# A minibinder against a Lactobacillaceae sugar O-acetyltransferase

The starting design is a helical minibinder of 85 residues, modelled with helices 1 and 4 lying against its target, a sugar O-acetyltransferase from Lactobacillaceae (possibly a single domain of it).

Target sequence: MINTQDIALKADARLIEQNQRLLRHLNTTRQGHAEIKQLLNEIIGRPLAEGTMIRPPFYTELGRNISIGHHVLINSNVTLSDFNFIIIGNYVEIDSGAMLLTSSFRFNRQKEPERWTAPIIIKDHVKIGSRVIIQPDVTIGENSIITAGTIVNSKVSANTIINSH

Starting design: SILEQVIEQIEQFMKVYEDNKDIYKILKKALKKVKKVKKEGGSKDDLKDLLDTLKDLKDEVKRKFNDFMVIRFFELLIFIIEEML

Modelled complex:
Amino acid sequence: MINTQDIALKADARLIEQNQRLLRHLNTTRQGHAEIKQLLNEIIGRPLAEGTMIRPPFYTELGRNISIGHHVLINSNVTLSDFNFIIIGNYVEIDSGAMLLTSSFRFNRQKEPERWTAPIIIKDHVKIGSRVIIQPDVTIGENSIITAGTIVNSKVSANTIINSH
Amino acid sequence: SILEQVIEQIEQFMKVYEDNKDIYKILKKALKKVKKVKKEGGSKDDLKDLLDTLKDLKDEVKRKFNDFMVIRFFELLIFIIEEML
């Protein structure tokens, strides 16, 4: 059965293909700091904000569904799987290997598996530890800390420390 | 149905803008129109009117806020409705 996610993917097929070529170039070729910044600006579709840095390798689907505030650090091997929107505030740190996943599977009304998507929102001053997994439809409140290795599948209130243990 | 899924997508996206009253109101107008079209059976004339409404709302966002995420969201909705026609 065709759903709106399938229709959206059809609409974005060319953009996805272009973005994957840019990402391959970014992640497989040694480049100077200025060239890395230029490629990232093209991948995101807008200039990175003041003080914001993304360390390759970096992975996205479209790039264009990502909004990133100023003074954000995204460490190497981070995946922003932006089939739906990913909104990252200011002064956010995302450590190596973290995955923000806006797509997952659920059962439809006919009890058949279907892919679905929902946004992810990371508020200001959030710190996301190494190899954290953020699932679709999650908001992480400001000033919160998600410790390494945690899987987050529901809203996190502001000023909260979440750990996997 | 496709219109039910569009409603769900608008409701999810409104959460992103719950603190921006102006954009939230624009999204609510889109939501209200989609719900009305769904309730009335989704005729081609109603879908064309919905499409015109979505384009007007997109243009309003572009003029007033130039918010690229909201503009892109409306572009996706417009594409979905065009595929129904």
């Amino acid at each position: 059965m065709i759903n709106t996610q399938d229709i959206a993917l059809k609409a974005d097929a060319r953009l996805i293909e272009q973005n994957q070529r840019l990402l391959r170039h970014l992640n497989t070729t040694r480049q100077g700091h200025a060239e890395i910044k230029q490629l990232l600006n093209e991948i995101i579709g807008r200039p990175l904000a003041e003080g914001t840095m993304i360390r390759p390798p970096f992975y996205t689907e479209l790039g264009r569904n990502i909004s990133i505030g100023h003074h954000v650090l995204i460490n190497s091997n981070v995946t922003l799987s932006d089939f739906n929107f990913i909104i990252i505030g200011n002064y956010v740190e995302i450590d190596s290997g973290a995955m923000l996943l806006t797509s997952s599977f659920r059962f439809n009304r006919q009890k058949e598996p279907e892919r679905w998507t929902a946004p992810i929102i990371i508020k200001d001053h959030v710190k996301i530890g190494s190899r954290v997994i953020i699932q679709p439809d999650v908001t992480i409140g400001e000033n919160s800390i998600i410790t390494a290795g945690t899987i987050v599948n529901s809203k996190v209130s502001a000023n909260t420390i979440i750990n996997s243990h | 149905s496709i219109l039910e899924q569009v409603i769900e997508q608008i409701e999810q996206f409104m959460k992103v803008y719950e603190d921006n009253k102006d954009i939230y109101k624009i999204l609510k107008k889109a939501l209200k129109k989609v719900k009305k079209v769904k309730k009335e059976g989704g005729s081609k004339d109603d879908l064309k009117d919905l499409l015109d409404t979505l384009k007007d709302l997109k243009d309003e966002v572009k003029r007033k806020f130039n918010d690229f995420m909201v503009i892109r969201f409306f572009e996706l909705l417009i594409f979905i409705i065009e595929e129904m026609l």

Helix 1 runs from target N3 and T4, near binder I2 and Q5, to a hydrophobic patch where binder F13 meets target F85 and binder V16 meets target I87, P119 and I121. Helix 4 places binder F68, M69, R72 and F73 over the region around target R46, N65 and F85, while binder F79, I80 and E83 rest on the target's N-terminal helix.

All structures and effects on binding described here are computed predictions, not measurements. Each round tests a mutation in the parent sequence, meaning the best design up to that point.

## Round 1: F68V

F68V is predicted to be very harmful. In the parent, this helix 4 phenylalanine rests against target R46, whose long side chain and flat guanidinium group suit an aromatic partner. With valine, the binder cannot be placed on the target with confidence, perhaps because the short, branched side chain cannot cover the arginine. F68 stays.

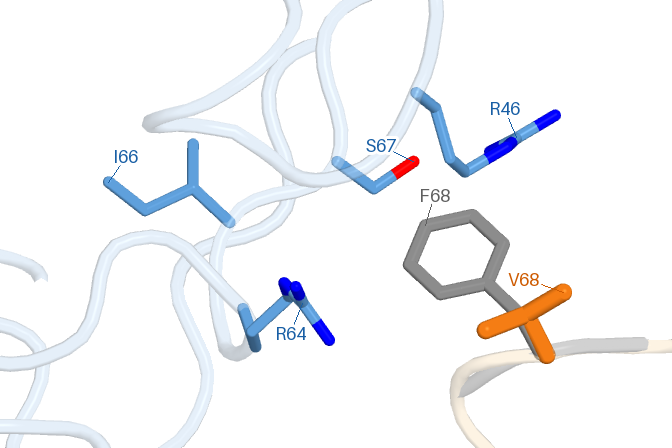
F68V overlaid on the parent's pose, with the old side chain in gray, the new one in orange and target R46, R64, I66 and S67 in blue. Throughout, dashed lines are the polar contacts of just the one model drawn; the discussion ignores those that don't recur across predictions.

## Round 2: F68L

The predicted effect of F68L is strongly negative. Leucine is longer than valine and similarly hydrophobic, yet it too leaves the model without a reliable complex. This suggests that hydrophobicity alone does not replace a ring beside target R46. The parent is unchanged.

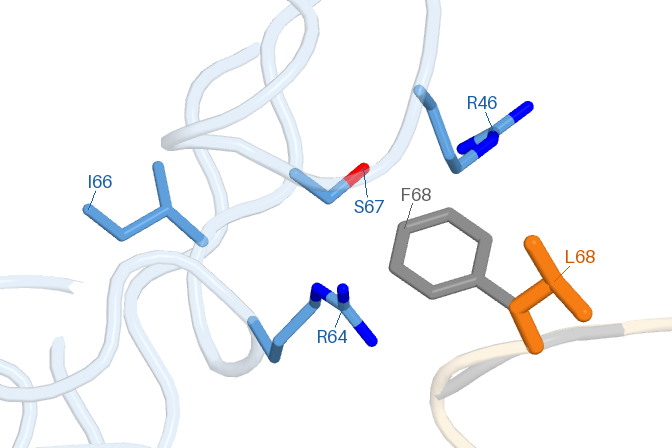
F68L superposed on the parent's pose, near target R46, R64, I66 and S67.

## Round 3: F68N

F68N is predicted to diminish binding sharply. Asparagine offers a small polar amide in place of the ring that lay against target R46, and no convincing binding mode emerges. All the substitutes so far lack the broad aromatic face, which is the likely common cause. Phenylalanine is retained.

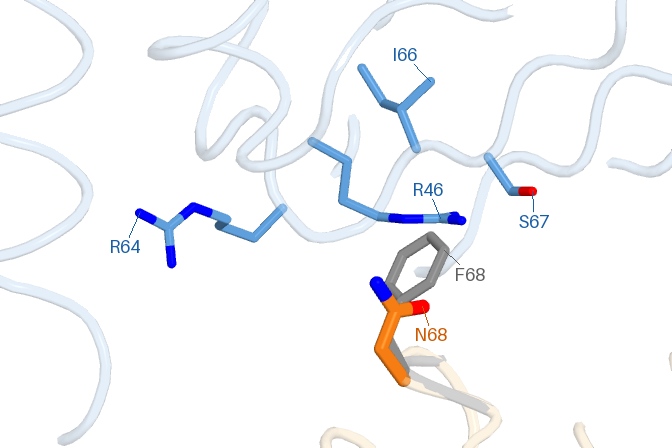
F68N shown on the parent's pose beside target R46, R64, I66 and S67.

## Round 4: K15A

K15A is predicted to be harmless, though it brings no gain. The helix 1 lysine forms a salt bridge with target D137, whereas alanine only grazes target I121. The ion pair appears to be worth little, as is common when water competes for both charges. The parent keeps K15.

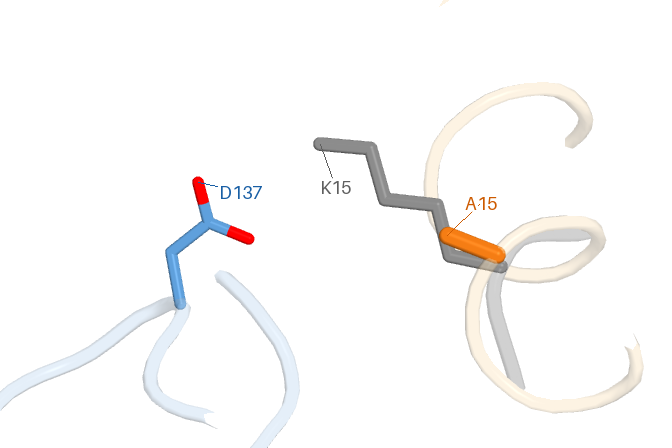
Close-up of K15A with target D137.

## Round 5: F68Y

F68Y is predicted to boost binding. Tyrosine preserves the contact with target R46 and also reaches target R64. Unlike valine, leucine and asparagine, it keeps the aromatic ring, and its hydroxyl adds length and a polar tip that plausibly suit a surface lined with arginines. The F68Y design becomes the parent sequence.

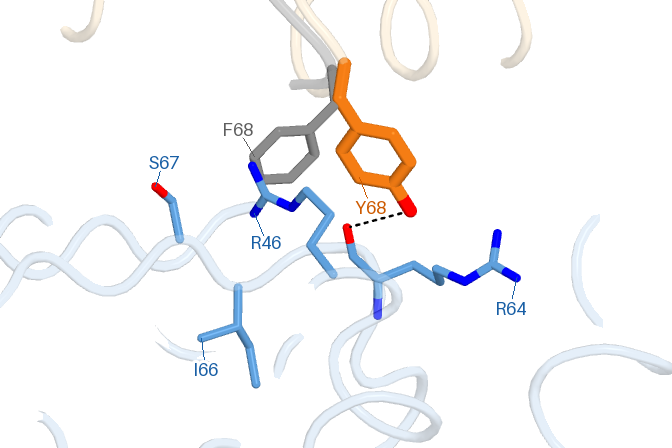
F68Y among target R46, R64, I66 and S67.

## Round 6: Q9L

For Q9L, the predicted effect is strongly negative. Binder Q9, in helix 1, only brushes target T4 and Q5, yet with leucine the position of the whole binder becomes uncertain. Such faint contacts do not explain so large a loss. The mutation is dropped.

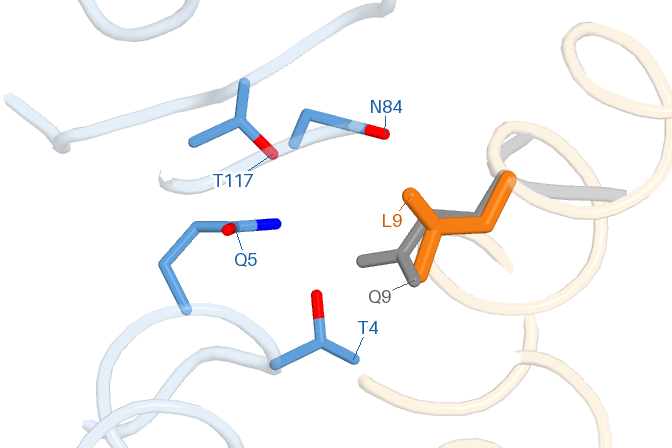
Q9L overlaid on the parent's pose, with target T4, Q5, N84 and T117.

## Round 7: Q5Y

Q5Y is predicted to be harmful. Binder Q5 in helix 1 sits against target N3 and T4 and hydrogen bonds to both the backbone and side chain of T4. Tyrosine still touches T4 but loses those bonds and the N3 contact. Binder I2 also parts from target N3, and binder I80 from target T4, suggesting that the bulky ring disturbs the fit around it. Glutamine stays.

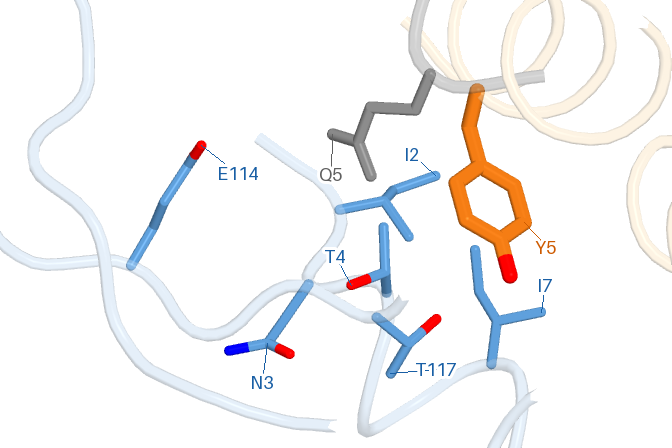
Q5Y beside target I2, N3, T4, I7, E114 and T117.

## Round 8: I2V

I2V is predicted to leave binding about the same. The isoleucine at the start of helix 1 nestles against target I2, N3 and T4, while the shorter valine makes only glancing contact with target I2 and T4. Close packing at this tip of the binder seems to matter little. The change is not carried forward.

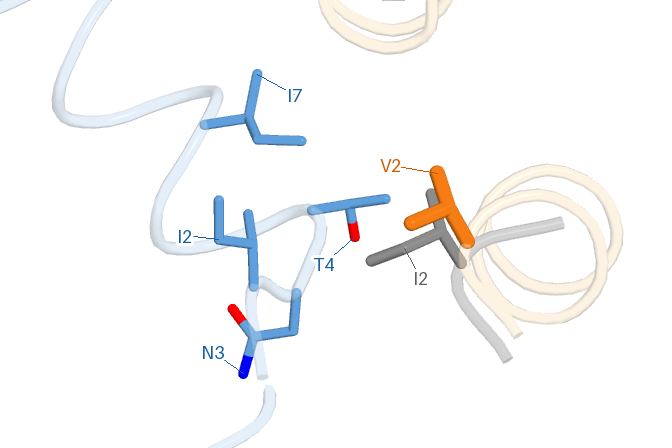
Binder mutation I2V next to target I2, N3, T4 and I7.

## Round 9: E4M

The predicted effect of E4M is neutral. In the parent, this helix 1 glutamate pairs with R109 in a target loop, and methionine finds no lasting partner on the target. As with K15A, a salt bridge is removed at little apparent cost. The parent retains E4.

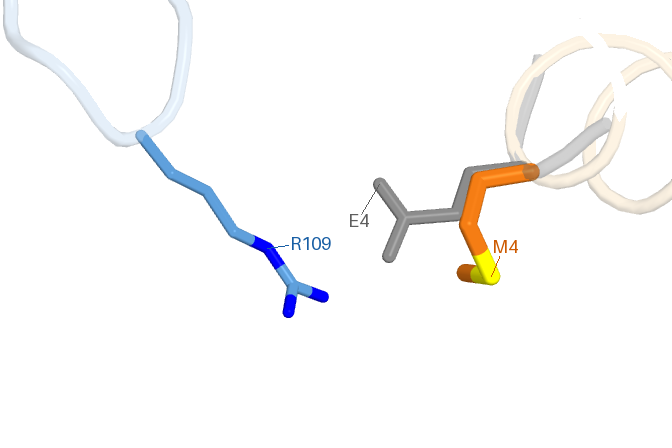
Close-up of E4M with target R109.

## Round 10: F73I

F73I is predicted to diminish binding greatly. Binder F73 in helix 4 lies against target F85, and the isoleucine variant yields no dependable docking arrangement. Isoleucine is hydrophobic but smaller and branched close to the backbone, so it probably cannot reproduce the contact between the rings. F73 is kept.

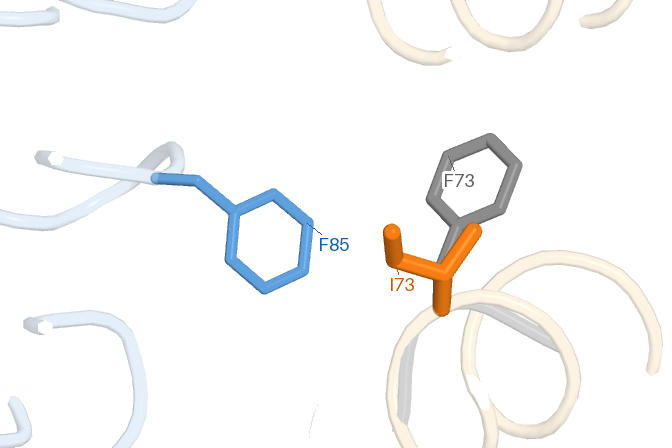
F73I superposed on the parent's pose, facing target F85.

## Round 11: R72Y

R72Y is predicted to be severely harmful. This helix 4 arginine forms a salt bridge with target D12, lies along target R64 and hydrogen bonds to target N65. With tyrosine, the model no longer settles on a complex. A rigid, neutral ring presumably cannot stand in for a flexible side chain that combines charge, hydrogen bonding and packing. The arginine remains.

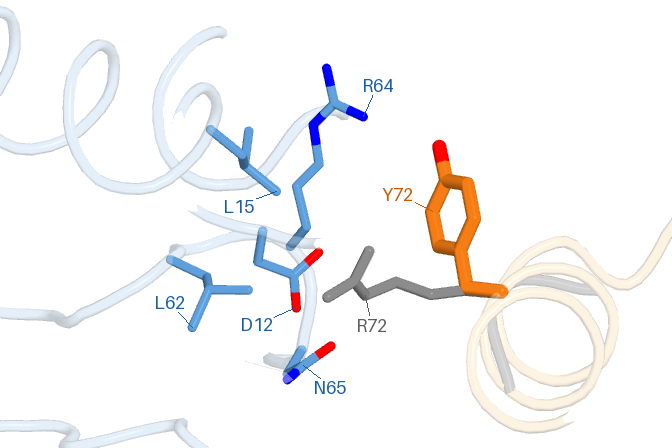
R72Y shown on the parent's pose, with target D12, L15, L62, R64 and N65.

## Round 12: M69I

The predicted effect of M69I is positive. Isoleucine at this helix 4 position meets the same target residues as methionine: N65, S67 and F85. Elsewhere, binder R72 gains packing against target N65, while binder I2 loses touch with target I2, and the salt bridges from binder E8 to target R106 and binder K15 to target D137 disappear.

These contacts do not clearly account for the gain, although a compact, less flexible side chain may seat helix 4 better. The parent sequence now carries F68Y/M69I.

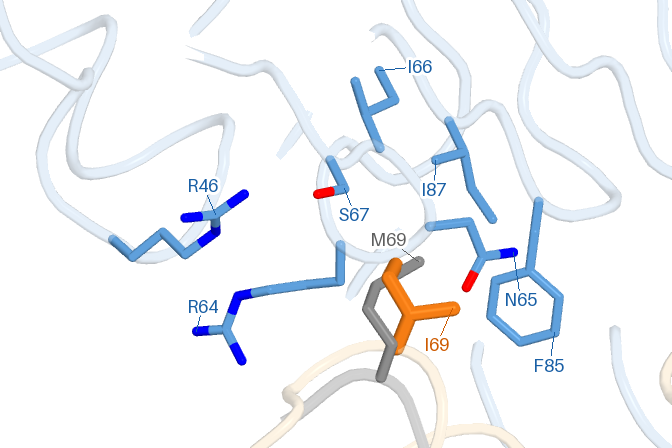
M69I amid target R46, R64, N65, I66, S67, F85 and I87.

## Round 13: Q12L

Q12L is predicted to be very helpful. The helix 1 glutamine hydrogen bonds to target N84 and contacts target A118 and P119, and leucine keeps only the A118 contact. However, binder Q9 now hydrogen bonds to target N84 and the backbone of target T117, and binder E8 regains its salt bridge with target R106.

A reasonable inference is that leucine suits the nonpolar surface of A118 while leaving N84 free for Q9. That role may also bear on the predicted cost of Q9L, though Q9 lacked these bonds in that round's parent. Q12L joins F68Y/M69I in the parent sequence.

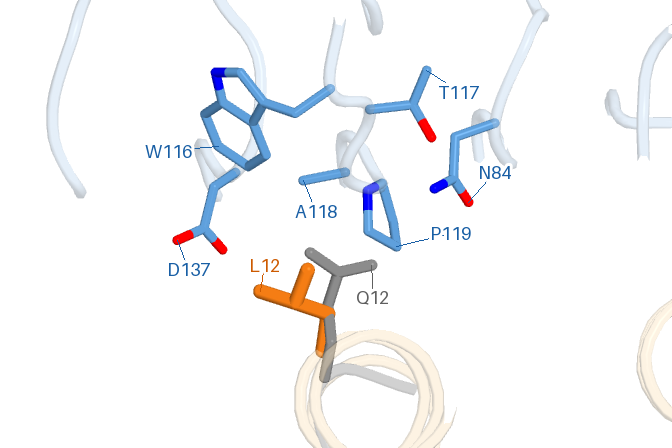
Q12L near target N84, W116, T117, A118, P119 and D137.

## Round 14: F73Q

F73Q is predicted to weaken binding drastically. Glutamine replaces the ring that meets target F85 with a flexible polar side chain, and the predicted complex becomes unreliable. Since hydrophobic isoleucine also fares badly, the size and flat shape of phenylalanine probably matter here. The mutation is discarded.

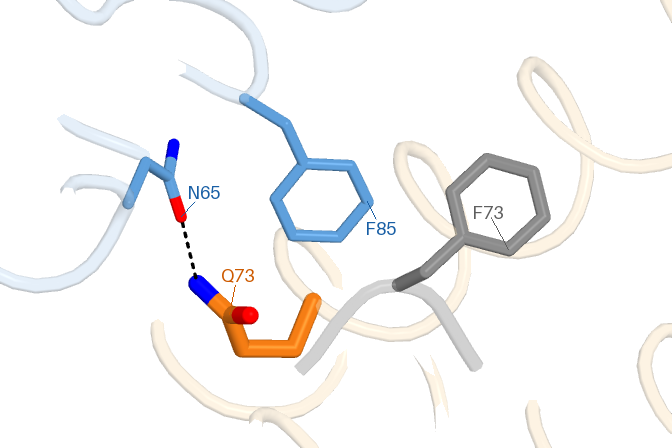
Close-up of F73Q with target N65 and F85.

## Round 15: R72S

With R72S, the predicted effect is again strongly negative. In this parent, binder R72 pairs with target D12, hydrogen bonds to target N65 and lies against target R64, N65 and F85. Serine is too short to span these partners, and the variant has no well-defined placement. Neither a large nor a small neutral residue substitutes, which points to a need for arginine's reach and charge together. R72 is retained.

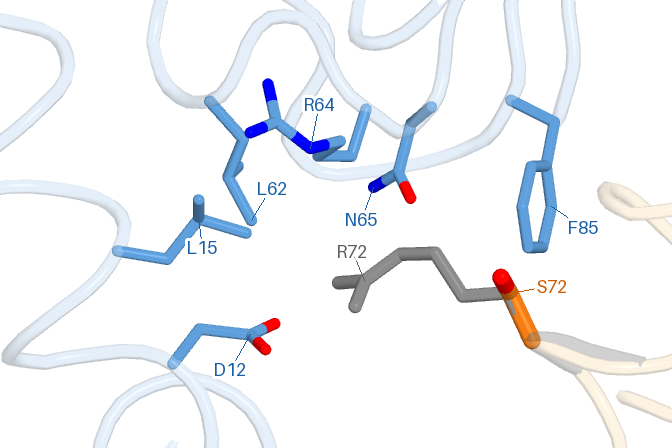
R72S overlaid on the parent's pose, with target D12, L15, L62, R64, N65 and F85.

## The final design

The best design overall carries Q12L/F68Y/M69I. It is predicted to bind far better than the starting design, and its interface is modelled with confidence.

Final sequence: SILEQVIEQIELFMKVYEDNKDIYKILKKALKKVKKVKKEGGSKDDLKDLLDTLKDLKDEVKRKFNDYIVIRFFELLIFIIEEML

In this complex, binder Y68 rests on target R46 and hydrogen bonds to the backbone of target I66. Binder I69 extends to target I87, and the salt bridge between binder K15 and target D137 is present again.

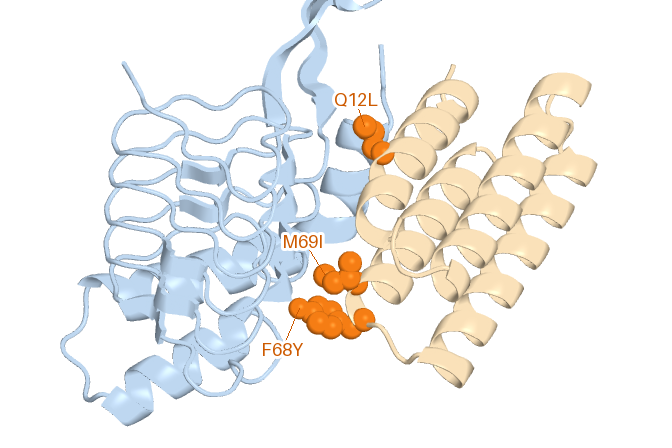
The whole final complex, with the target in pale blue, the binder in pale orange and the side chains that differ from the start as orange spheres.

## What this target wants from a binder

On helix 4, the predictions favor an aromatic residue at position 68 against target R46, with tyrosine ahead of phenylalanine. They also favor isoleucine over methionine at 69, arginine at 72 to engage target D12 and N65, and phenylalanine at 73 against target F85.

On helix 1, they favor leucine at 12 against target A118, with glutamines at 5 and 9 supplying hydrogen bonds to target T4, N84 and T117. Binder F13, V16, F79 and I80 provide further hydrophobic contact, but their importance is untested.

The changes to avoid, on these predictions, are nonaromatic residues at 68 or 73, neutral replacements for R72, a bulky ring at 5 and leucine at 9. Binder I2, E4 and K15 each tolerate the substitution tried, so the predictions give lower priority to that terminal packing and those salt bridges than to the close fit around target R46, N65, F85 and A118.